Researcher: The target is bacterial large ribosomal subunit protein uL23: MKDPRQVLRTLLISEKSLASRAKNNDYVFEVDRNANKIDIKNAIEKLYNVKVEKVMTMNNPGKQRRMGRYRPGYTPEWKKAIVKLAKDQKIQEFENL

The starting nanobody, numbered sequentially along its chain: QVQLQESGGGLVQPGGSLRLSCAASGRSISTYNMSWFRQAPGKEREFVAVASKGGGDTFYADSVQGRFTVSRDDAKNTVYLQMNSLKPEDTAVYYCAIIARDESGYLRWYWGQGTQVTVSA

Modeller: All structures and binding outcomes here are predictions from modelled complexes, not measurements.

Researcher: The first trial is R101→E, in the binder's CDR3. R101 lies against target R5 and hydrogen-bonds to the backbone of R5 and L8. Is binding stronger or weaker?

Modeller: Much weaker, by prediction, and no reliable pose emerges. Arginine can donate hydrogen bonds to backbone carbonyls and glutamate cannot, which probably costs the binder an anchor.

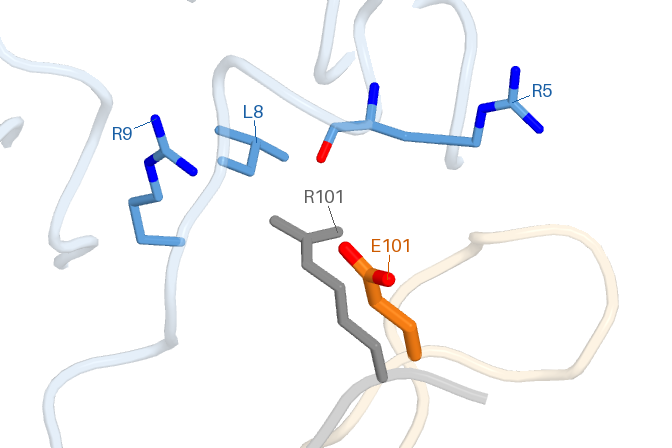
R101→E near target R5, L8 and R9, with the old side chain gray, the new one orange and target residues blue. Only one of the repeated predictions is pictured each time, with dashes for its possible hydrogen bonds; the text counts only contacts that most of the models share.

Researcher: D57 in CDR2 has no consistent contact with the target. Should I expect D57→S to boost binding?

Modeller: No, expect a steep decline, with the binder's placement left uncertain. The parent's contacts don't explain this, though losing the negative charge may matter.

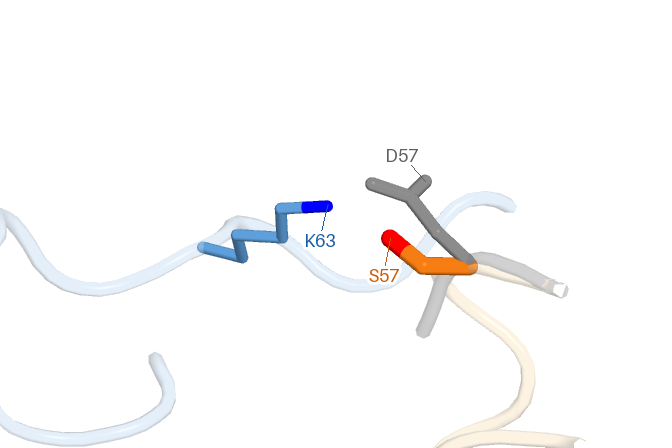
D57→S laid onto the parent's pose, near target K63.

Researcher: I99 in CDR3 rests against target L11. Would I99→T make the binder better?

Modeller: Probably not; it looks far worse, and the model finds no convincing arrangement. Threonine keeps the branching but is smaller and more polar, so it likely covers the leucine poorly.

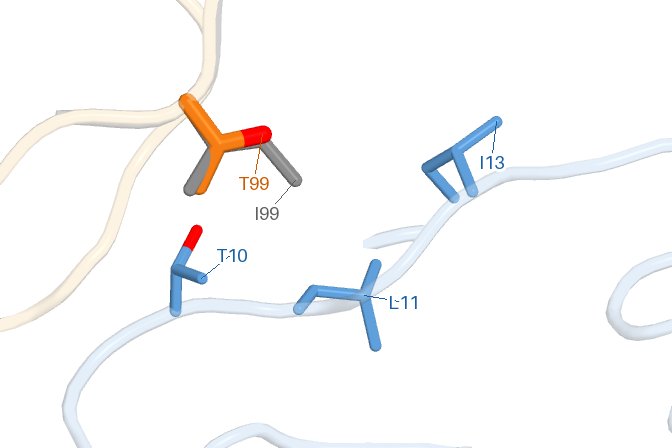
I99→T laid onto the parent's pose, beside target T10, L11 and I13.

Researcher: G105 in CDR3 only grazes target R5. Which way does G105→N move binding?

Modeller: Downward: predicted binding deteriorates, and the pose becomes uncertain. So faint a contact explains little. Glycine may allow a loop shape that a side chain disturbs.

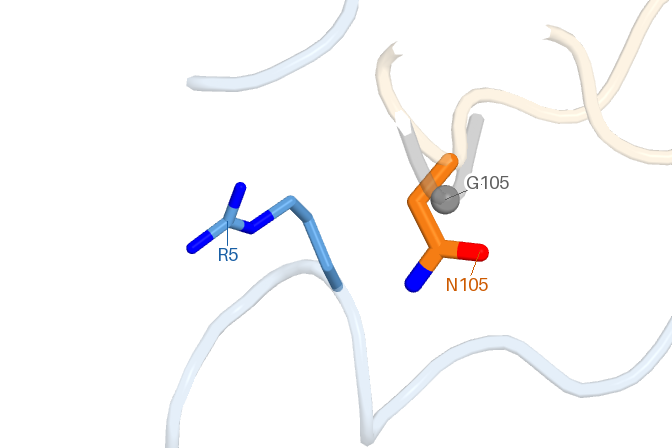
G105→N near target R5.

Researcher: N33 in CDR1 just brushes target L12. Would the N33→I variant outcompete the parent?

Modeller: No, it would plausibly lose by a wide margin, and it has no dependable pose. A hydrophobic side chain near leucine sounds suitable, but asparagine's shape or polar amide may matter more.

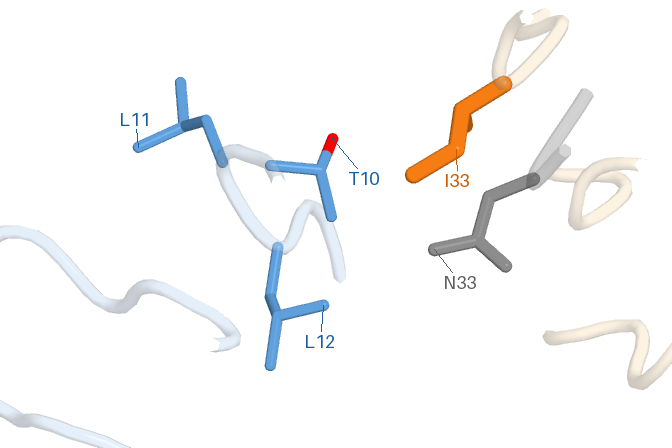
N33→I near target T10, L11 and L12.

Researcher: Back to I99 and its contact with target L11. Does I99→P impair binding?

Modeller: Yes, severely in the prediction, with no trustworthy complex. Proline has less reach, restricts the backbone and lacks an amide hydrogen, so it may distort the base of CDR3.

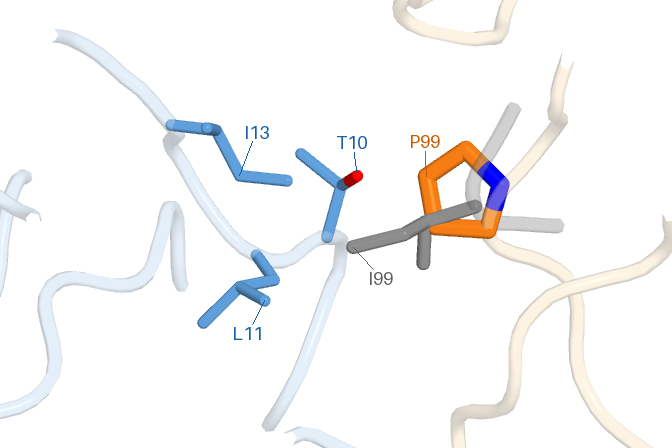
I99→P beside target T10, L11 and I13.

Researcher: W109 in CDR3 sits against target I13 and F94. With W109→I, is binding stronger or weaker?

Modeller: Stronger, as modelled, so this becomes the parent. I109 contacts target L97 instead. Elsewhere, binder I99 gains target I13 and binder L107 gains target F29. Removing the bulky ring seems to let these neighbours settle against the hydrophobic surface.

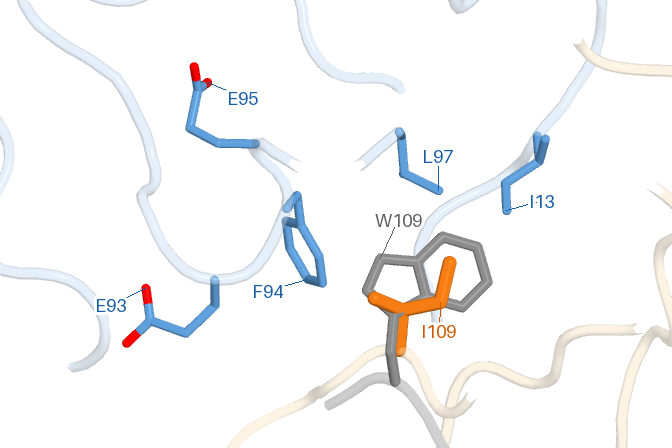
W109→I among target I13, E93, F94, E95 and L97.

Researcher: In this parent, CDR3's L107 nestles against target R9, T10, F29 and F94, and makes a backbone hydrogen bond with Y48. Should I expect a boost from L107→E?

Modeller: No, expect a large decline and no settled pose. Although R9 is nearby, burying a carboxylate beside two phenylalanines is probably too costly.

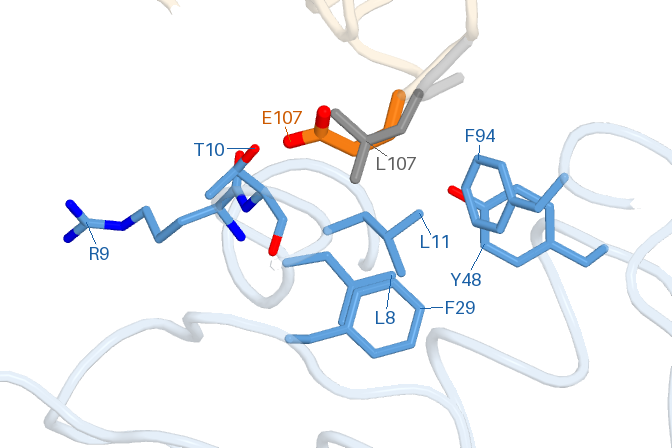
L107→E among target L8, R9, T10, L11, F29, Y48 and F94.

Researcher: I99 now touches both L11 and I13 on the target. Would I99→Y improve the binder?

Modeller: Probably not; it looks much worse and cannot be placed with confidence. The ring may be too bulky. With threonine and proline also losing, the site appears to suit isoleucine's particular size and shape.

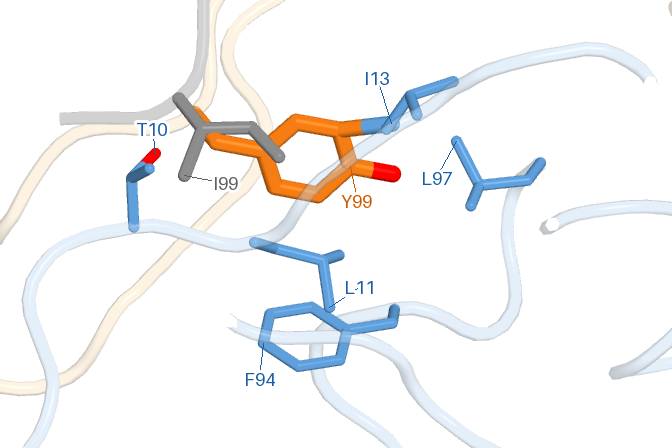
I99→Y near target T10, L11, I13, F94 and L97.

Researcher: N33 now lightly touches target T10 and L12. In which direction does N33→T change binding?

Modeller: Sharply downward in the prediction, leaving the pose unresolved. Polarity alone evidently isn't enough. Both threonine and isoleucine branch close to the backbone, which may fit badly here, but the light contacts cannot settle that.

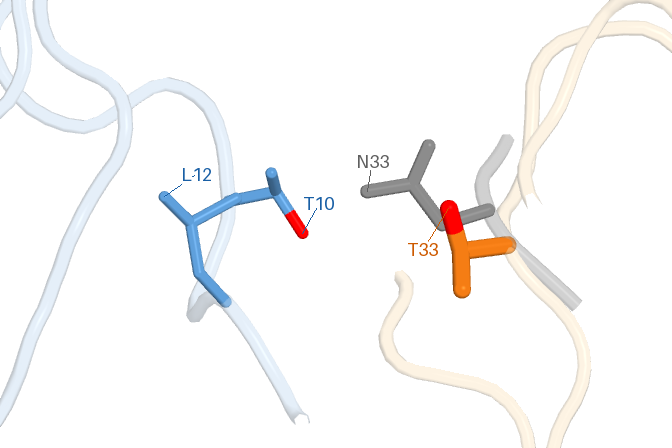
N33→T near target T10 and L12.

Researcher: Would L107→Y outcompete the parent, whose leucine lies against target R9, T10, F29 and F94?

Modeller: No, it would plausibly lose badly; no clear binding mode appears. Aromatic neighbours need not welcome another ring, and tyrosine probably overfills the space.

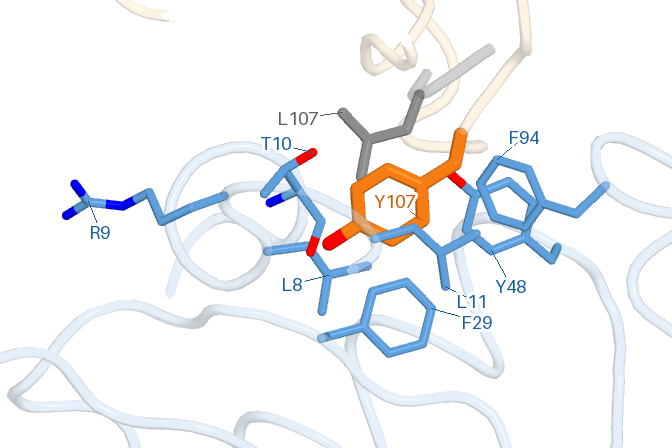
L107→Y laid onto the parent's pose, among target L8, R9, T10, L11, F29, Y48 and F94.

Researcher: Does L107→N, replacing that same leucine in that same pocket, impair binding?

Modeller: Yes, predicted binding is heavily impaired, and the pose is unreliable. Asparagine resembles leucine in outline, but its amide would likely give up water without finding new hydrogen-bond partners.

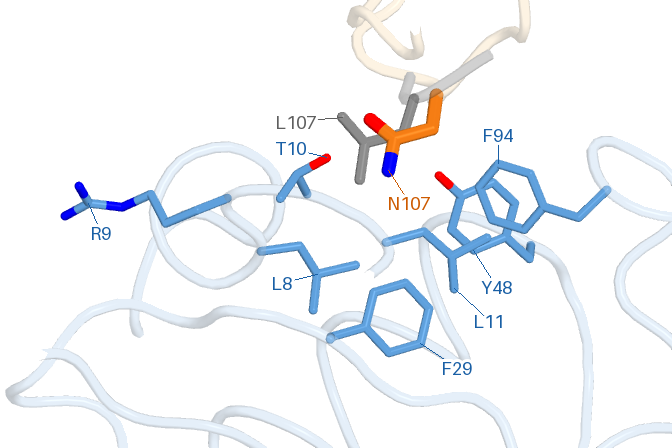
L107→N laid onto the parent's pose, among target L8, R9, T10, L11, F29, Y48 and F94.

Researcher: Next door in CDR3, Y106 leans on target L47. Is the Y106→R variant stronger or weaker?

Modeller: Stronger, by prediction, and it becomes the parent, keeping I109. R106 still contacts target L47, adds Y48, hydrogen-bonds to the L47 backbone and forms a salt bridge with E93. Arginine probably suits this mixed surface because its long stem packs while its charged tip reaches polar partners.

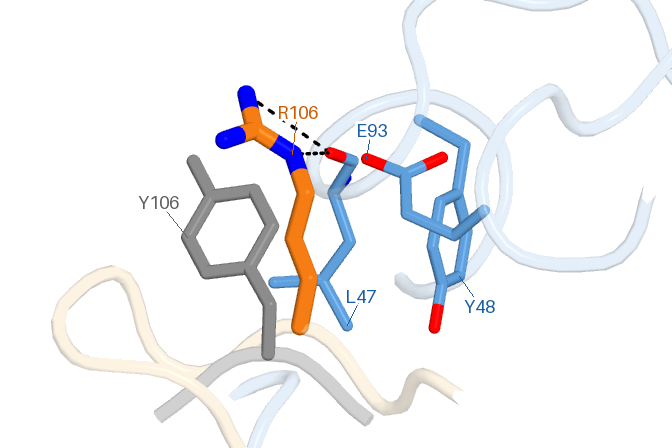
Y106→R beside target L47, Y48 and E93.

Researcher: L107 now contacts target L8, R9, T10 and F29, and retains its backbone hydrogen bond with Y48. Should I expect L107→Q to boost binding?

Modeller: No, expect a major drop, without a credible pose. Glutamine is longer than asparagine and lacks glutamate's charge, yet it still puts a polar group where a nonpolar one seems needed.

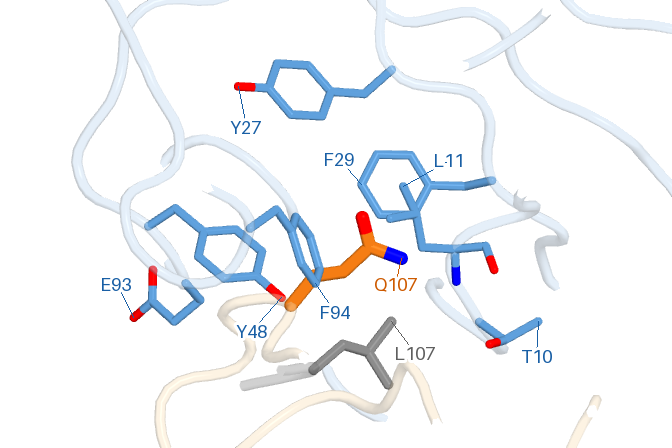
L107→Q laid onto the parent's pose, among target T10, L11, Y27, F29, Y48, E93 and F94.

Researcher: N33 still skims target T10 and L12. Would N33→T help in this parent?

Modeller: Probably not; again it looks far worse, with uncertain placement. The penalty holds with either residue at binder position 106, and the contacts still don't account for it.

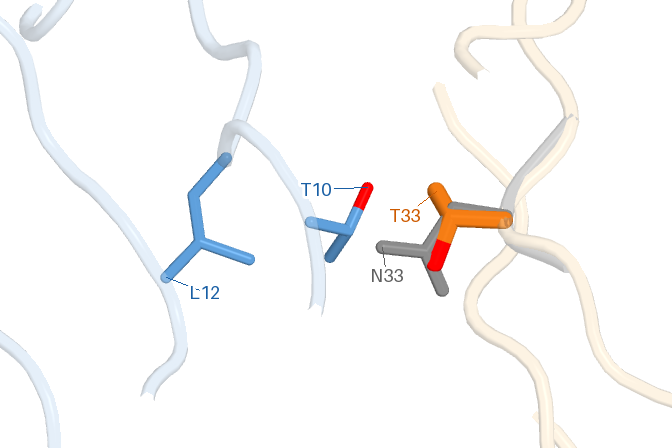
N33→T laid onto the parent's pose, near target T10 and L12.

Researcher: L107→V shortens the side chain lying against target L8, R9, T10 and F29. Which way does binding go?

Modeller: Far downward, as computed. V107 contacts target L8, T10, L11, F29 and F94 and keeps the backbone bond with Y48, but the binder shifts. In its framework, F37 loses target L18, and F47 loses target S14 and E15. The shorter side chain may fill the pocket only by pulling the binder out of position, so hydrophobicity alone seems insufficient.

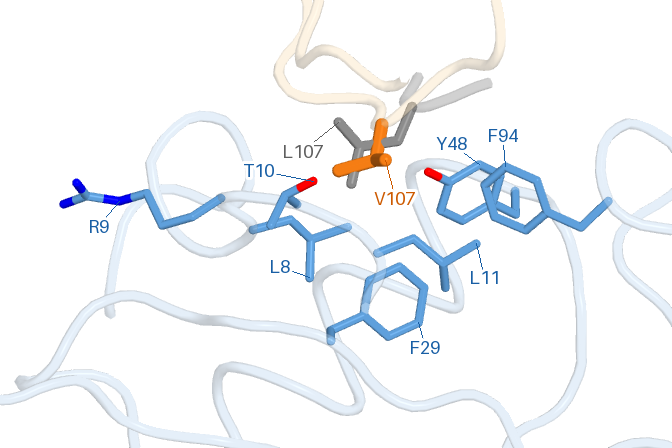
L107→V among target L8, R9, T10, L11, F29, Y48 and F94.

Researcher: I109 rests on target L97. Would I109→V outcompete the parent?

Modeller: Yes, plausibly it would, and it becomes the parent. V109 keeps target L97 and also meets F94. As with the step from tryptophan to isoleucine, a smaller hydrophobic side chain seems to fit more closely.

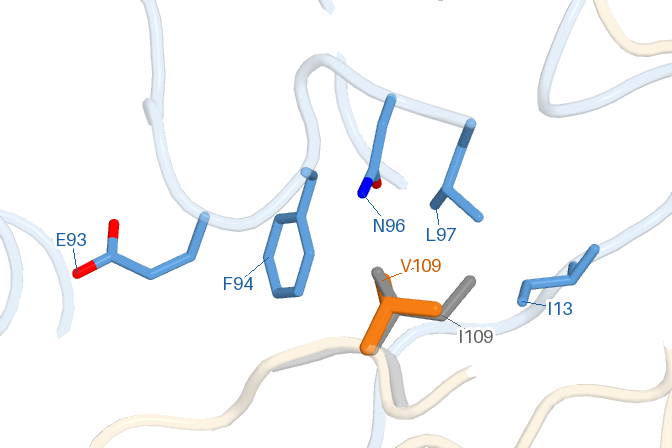
I109→V among target I13, E93, F94, N96 and L97.

Researcher: Which design is best overall?

Modeller: The one carrying Y106→R/W109→V. It is predicted to bind far better than the starting nanobody, with a confidently modelled interface: QVQLQESGGGLVQPGGSLRLSCAASGRSISTYNMSWFRQAPGKEREFVAVASKGGGDTFYADSVQGRFTVSRDDAKNTVYLQMNSLKPEDTAVYYCAIIARDESGRLRVYWGQGTQVTVSA

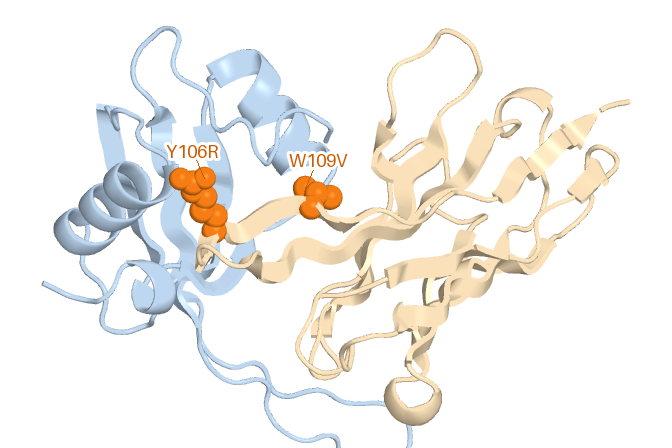
The final complex, with the target pale blue, the binder pale orange and side chains that differ from the start as orange spheres.

Researcher: What does this target want from a binder?

Modeller: The predictions favor closely fitted hydrophobic side chains in CDR3: I99 against target L11 and I13, L107 against target R9, T10, F29 and F94, and a small V109 against target F94 and L97. The framework extends this surface, with F37 and F47 covering target I13 and L18, and W111 meeting target N96 and L97. Those framework positions are untested by mutation.

Around that core, they favor long, positively charged side chains: R101 for the backbone of target R5 and L8, and R106 for the target's L47 backbone and E93. In the final model, CDR2 adds salt bridges from K53 to target E30 and from D57 to target K63. The latter may help explain why serine fares poorly at 57.

They argue against polar, aromatic or shorter replacements for L107, threonine, proline or tyrosine at 99, glutamate at 101 and tryptophan at 109. They also favor keeping the binder's N33 and G105, which appear to matter despite making so little contact.